Designing a minibinder against a DUF4258 domain-containing protein from Elioraea

An exposed strand edge poses a mixed chemical problem: its backbone needs hydrogen-bond partners, while the side chains around it need a match in shape and charge. On this DUF4258 domain-containing protein from Elioraea, such an edge lay between a patch of acidic and basic residues and a partly hydrophobic helical surface.

Target sequence: MIGTRVAIEAGAPVLTPAQMAAALGLDERALRDELRAGRVFSLVERGEGRDAGRLRGRLRWRSLEVVLVIDADGTVLEMARSGEWRR

Starting 65-residue binder: RWERVFELRVSKDPNDIISIEVIGANGESYLFQFFPGDDVDEQLEDLSEEVRAAVRSLVEAALAQ

A model of the two together, with the target as the first chain:
């Protein structure tokens, strides 16, 4: 995902279903089912100071957390994934 | 430094009602409920564009075929 471009709309990152599924290591059907069950959380943070102009998106699913640092043009600069359990 | 802007959660109950929980930076929470096919933008028009964009993204993924 680093170097991939995500859409920026009104200062917020907008991931496609394919991008969100890839970030969580799910296929799109599984992502849909997990979202519908209320098991996926999304958090948006805005950079300040030296990070001004950047965004940070967090996706949480079960014990997995994916953190994306996104440049103002939508380029994913960093990706961190934590957690071990799937299914 | 990173400032928290909002947190989102989507769910769909057995009656096909879609619930969107939005939690703002101050902990203020909003709950939006609608059926698939409702005009999401109309129901969310009082929210900032950044929140609406993020909500639209999650709803799209939750409703994907």
């Amino acid at each position: 995902m680093i170097g991939t471009r995500v859409a920026i709309e009104a200062g917020a990152p907008v991931l496609t279903p394919a991008q969100m599924a890839a970030a969580l290591g799910l296929d799109e059907r599984a992502l849909r089912d997990e979202l519908r069950a209320g098991r996926v959380f999304s958090l948006v943070e805005r950079g300040e100071g030296r990070d001004a102009g950047r965004l940070r998106g967090r996706l949480r699913w079960r014990s997995l957390e994916v953190v994306l640092v996104i440049d103002a043009d939508g380029t994913v600069l960093e990706m961190a994934r934590s957690g071990e359990w799937r299914r | 430094r990173w400032e928290r802007v909002f947190e989102l959660r989507v769910s769909k109950d057995p009656n096909d009602i879609i619930s969107i929980e939005v939690i703002g930076a101050n902990g203020e929470s909003y709950l939006f409920q609608f059926f698939p096919g409702d005009d999401v933008d109309e129901q969310l028009e009082d929210l900032s564009e950044e929140v609406r964009a993020a909500v639209r993204s999650l709803v799209e993924a939750a409703l994907a075929q």

All structures and effects on binding here were computed rather than measured, so they may be mistaken.

In the starting model, the binder's first strand paired with the backbone of target S42, V44, R46 and E48. Its second helix ran from target E9 and A10, past P17 and M20, to L35 and R36. Each candidate was made from the best design so far and compared with it. All mutations were in the binder.

1. R1→Y/S57→F ranked far lower than the starting design. Binder R1 had made backbone hydrogen bonds with target E48 and D51, while S57, in the helix, had bonded to the backbone of target L15. Phenylalanine adds bulk and lacks serine's hydroxyl, which may have mattered, but the candidate could not be placed reliably on the target, and neither mutation could be singled out.

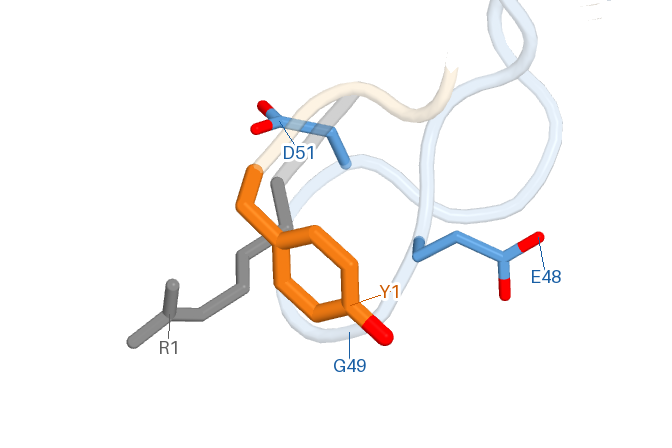
Binder R1→Y, with the old side chain gray, the new one orange and target E48, G49 and D51 blue. Only one of the repeated predictions is pictured each time, with dashes for its possible hydrogen bonds; a bond that most other predictions lack is treated as absent in the text.

2. R1→E/R56→M was predicted to be tolerated, with no gain, so the starting design stayed. Binder E1 kept both backbone bonds despite sitting near the like charge of target E48. In the helix, M56 gave up the salt bridge that R56 had made with target E9, suggesting that this bridge was dispensable.

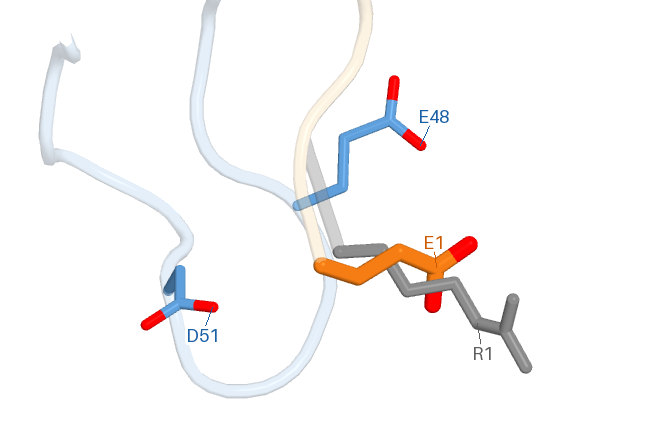
Binder R1→E beside target E48 and D51.

3. W2→F/A62→L ranked far higher and became the best design so far. Like the tryptophan, binder F2 lay against target R46, G47, D51, R54, L55, R56 and V69, though it missed E45. Near the helix end, L62 kept alanine's contact with target L35 and backbone bond to R36, and now also leaned against R36. Binder V10 gained contact with target L35. The smaller ring may have fitted more easily, or leucine may have buried more nonpolar surface; the pair shared the credit.

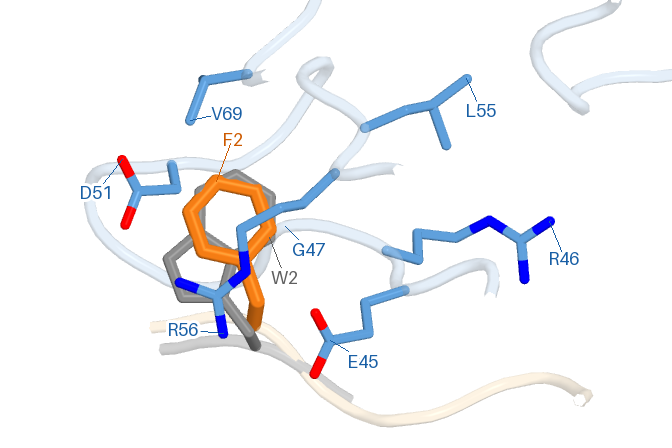
Binder W2→F among target E45, R46, G47, D51, L55, R56 and V69.

4. E3→R/K12→M was predicted to be advantageous, and both mutations were carried forward. Binder E3 had been close to acidic target E48, and binder K12 to basic target R36. Now R3 formed a salt bridge with target E48, as did binder R1, while neutral M12 rested against target R36. Both mutated positions kept their backbone bonds. Relief of charge repulsion at either end of the strand plausibly explained the gain.

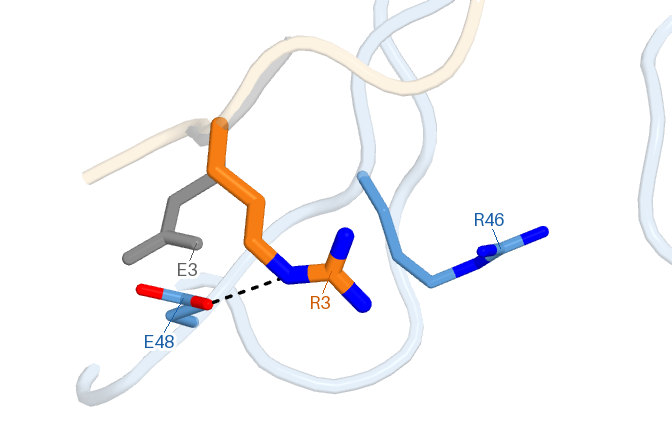
Binder E3→R with target R46 and E48.

5. With A53→P/L62→A, the ranking hardly moved, and the pair was not kept. Binder P53, in the helix, touched target A10 as well as E9. A62 retained the backbone bond to target R36 but lost leucine's packing against L35 and R36. Either both changes were minor here, or one offset the other.

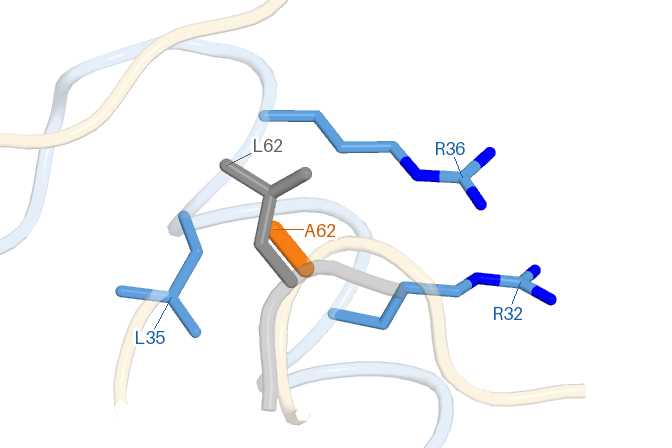
Binder L62→A near target R32, L35 and R36.

6. V10→T/L62→A was predicted to be severely damaging. On the strand, binder T10 traded valine's nonpolar contact with target L35 for hydrogen bonds to the backbones of L35 and G38. Binder A62 still touched target L35 but no longer lay against R36, and the salt bridge from binder R1 to target E48 disappeared. These contacts alone did not show which mutation was responsible.

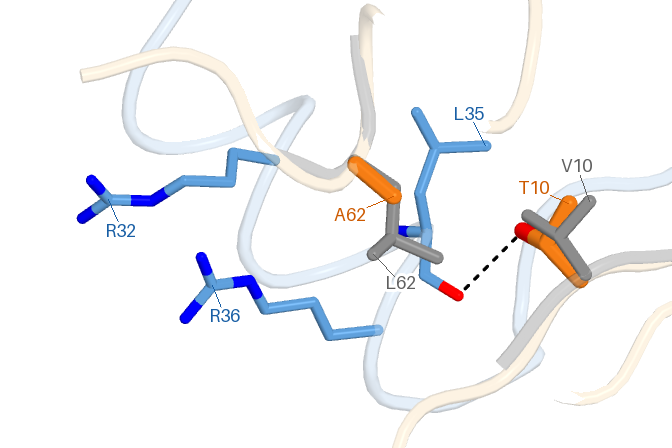
Binder V10→T/L62→A with target R32, L35 and R36.

7. V10→T alone ranked higher and became the best design so far. Threonine is about valine's size but carries a hydroxyl, and a hydrogen bond to the backbone of target L35 again replaced the nonpolar contact, a likely source of the gain. This design differed from candidate 6 only in having L62, so leucine mattered greatly alongside T10, although its removal had been tolerated with V10 and P53.

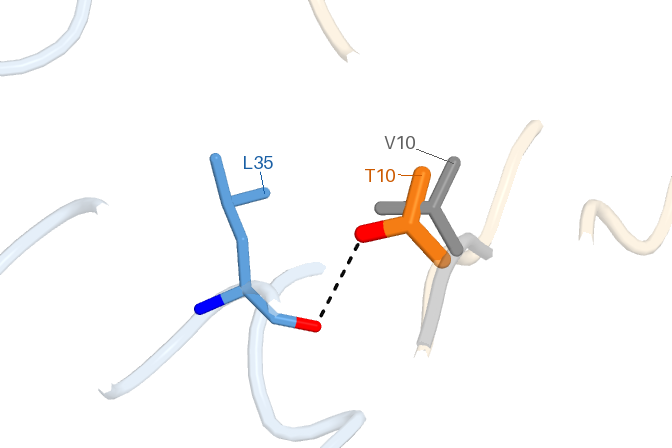
Binder V10→T next to target L35.

8. R1→M ranked about level and was not adopted. Binder M1 lost the salt bridge with target E48 but preserved the backbone bonds to E48 and D51. This terminal position appeared to contribute mainly through its backbone.

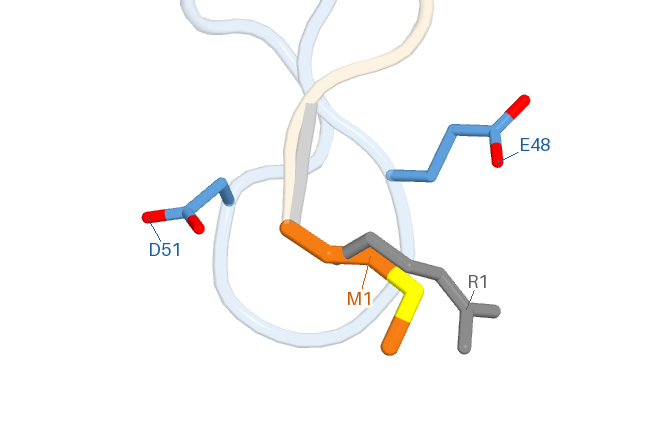
Binder R1→M beside target E48 and D51.

9. The candidate carrying R9→Q/A61→I ranked lower. Binder Q9, like arginine, bonded to the backbone of target G38 and lay against F41. In the helix, A61 had touched only target P17, whereas I61 also reached R32 and L35, and binder E60 lost contact with P17. The larger change was around position 61, though this pair could not settle the cause.

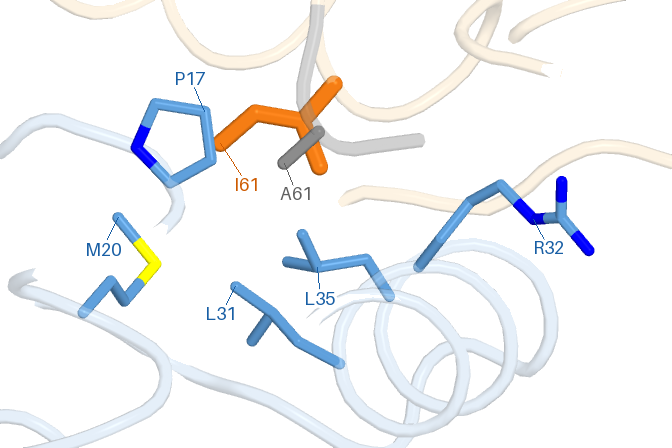
Binder A61→I among target P17, M20, L31, R32 and L35.

10. R1→M/R9→Q was predicted to be tolerated, leaving the best design so far in place. Binder M1 again held its backbone bonds without the salt bridge, and Q9 reproduced arginine's contacts with target G38 and F41. Neither positive charge seemed necessary, which shifted suspicion in candidate 9 toward the isoleucine.

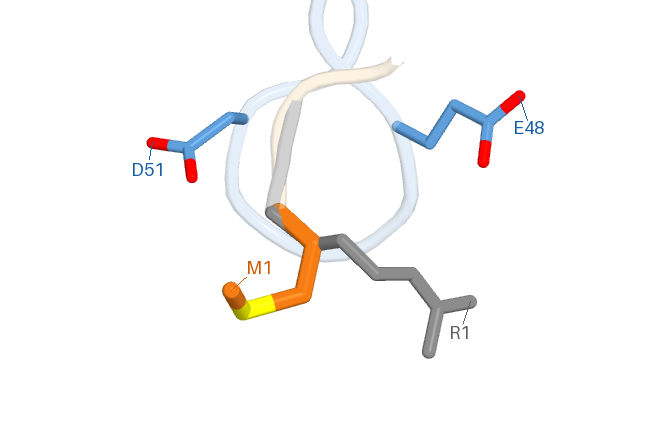
Binder R1→M with target E48 and D51.

11. On its own, A61→I ranked lower. Once more, binder I61 extended beyond target P17 to R32 and L35, while binder E60 came away from P17. Added contact was therefore no guarantee of a better fit. A bulky, beta-branched residue may have kept the helix from sitting as closely, and isoleucine also favors helices less than alanine does.

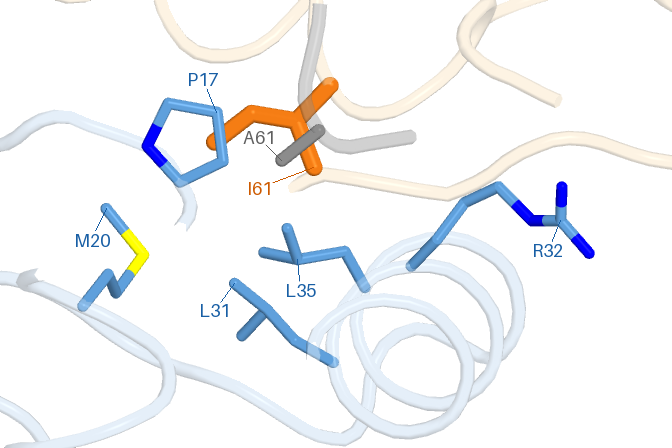
Binder A61→I facing target P17, M20, L31, R32 and L35.

12. V5→L/M12→R ranked far lower. Binder L5 touched target V44, E45 and R46 as valine had, and R12 kept methionine's contacts with target R36. The losses appeared in the helix, where binder S57 and L62 lost their hydrogen bonds to target L15 and R36, respectively. Restoring a positive charge near target R36 could have hurt, as could replacing a strand-favoring valine, but the local contacts did not explain the drop.

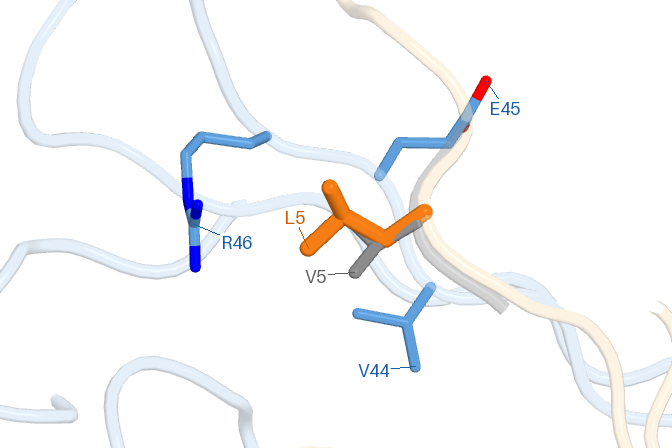
Binder V5→L against target V44, E45 and R46.

13. R3→E/L62→D was predicted to be highly damaging. No dependable bound arrangement emerged, so only the old contacts offered clues. Binder R3 had formed a salt bridge with target E48, which glutamate would be expected to repel. Aspartate at binder position 62 would put a short, charged group where leucine had nestled against target L35 and R36. Either could have contributed.

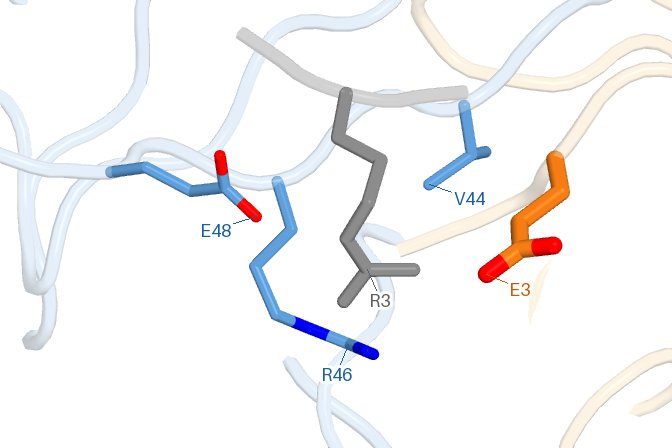
Binder R3→E, laid onto the earlier design's pose, with target V44, R46 and E48.

14. For R4→G/L62→F, the ranking was far lower. Binder R4 had rested on target L43, and L62 on target L35 and R36, but the new complex was too uncertain to read. Glycine removes a side chain and tends to loosen a strand, while phenylalanine may have been too large for leucine's place. Their effects were not separated.

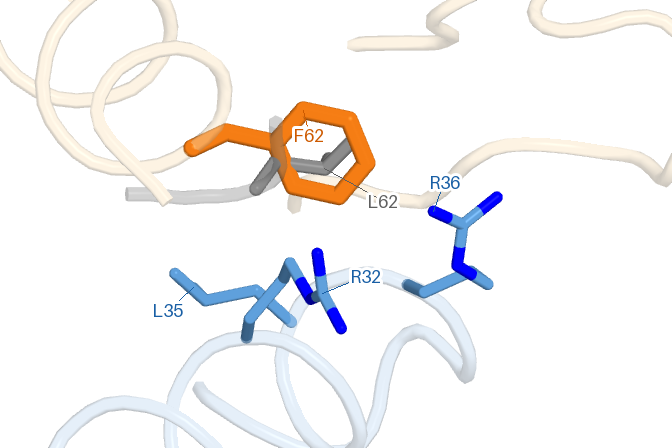
Binder L62→F near target R32, L35 and R36.

15. R1→H/F2→M ranked about the same and was not carried forward. Binder H1 replaced the salt bridge to target E48 with a hydrogen bond and kept its backbone bonds. M2 covered the same target residues as phenylalanine apart from R54, suggesting that a long, flexible nonpolar chain could stand in for the ring.

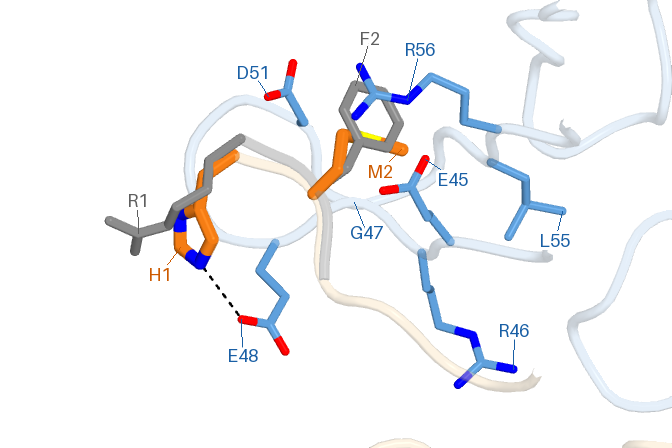
Binder R1→H/F2→M with target E45, R46, G47, E48, D51, L55 and R56.

16. A61→M was predicted to be strongly damaging. Where alanine had touched only target P17, methionine also met T16, M20 and L35. Meanwhile, binder S57 lost its hydrogen bond to target L15, and binder E60 its contact with P17. Together with the isoleucine result, this suggested that larger side chains here disturbed the seating of the helix. Since methionine suits helices well, size was the likelier problem.

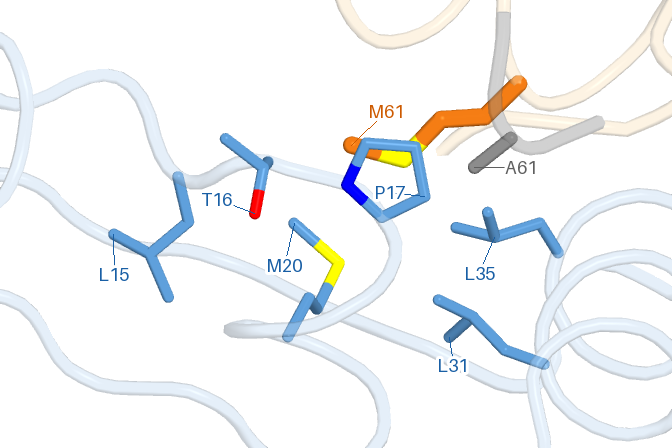
Binder A61→M among target L15, T16, P17, M20, L31 and L35.

17. F2→L/E49→L ranked far lower. Binder L2 reached only target G47 and R56, losing phenylalanine's contacts with E45, R46, D51, R54 and L55. Binder position 49, in the helix, merely grazed target A10 before and after. Lost coverage at position 2 was the more visible explanation, though a cost from replacing the charged E49 could not be excluded.

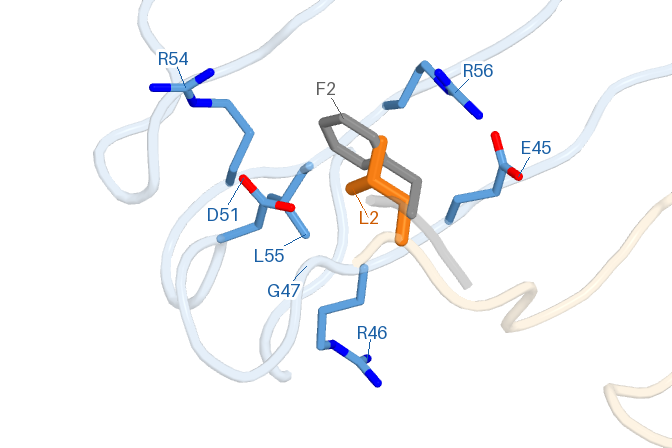
Binder F2→L with target E45, R46, G47, D51, R54, L55 and R56.

The best design overall was candidate 7, which carried W2→F/E3→R/V10→T/K12→M/A62→L. It ranked far higher than the start, and its interface was predicted with confidence.

Final sequence: RFRRVFELRTSMDPNDIISIEVIGANGESYLFQFFPGDDVDEQLEDLSEEVRAAVRSLVEALLAQ

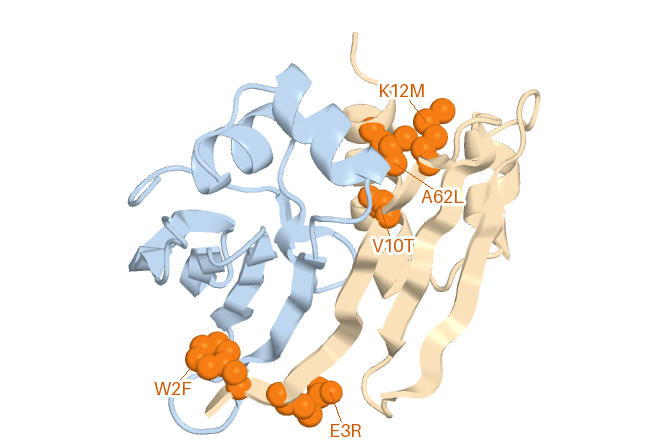
The whole final complex, with the target pale blue, the binder pale orange and side chains that differ from the start as orange spheres.

For this target, the predictions favored a binder strand paired along the backbone from target S42 to E48, supported by a closely seated helix. At binder position 2, they favored broad nonpolar coverage of the surface around target G47 and R56, which phenylalanine or methionine supplied. Arginine at position 3 and neutral methionine at 12 were favored as a pair, facing target E48 and R36. Threonine at 10, bonded to the backbone of target L35, helped by itself. In the helix, the preference was for small alanine at 61, against target P17, and leucine at 62, against target L35 and R36. Binder position 1 accepted several side chains, and position 9 accepted glutamine.

The clearest things to avoid, according to the predictions, were bulk at binder position 61 and trimming L62 to alanine alongside T10. Tyrosine at 1, leucine at 2, 5 or 49, glutamate at 3, glycine at 4, arginine at 12, phenylalanine at 57, and aspartate or phenylalanine at 62 all appeared in much lower-ranked candidates, but only with a second mutation, so each remained a suspect rather than an established cause.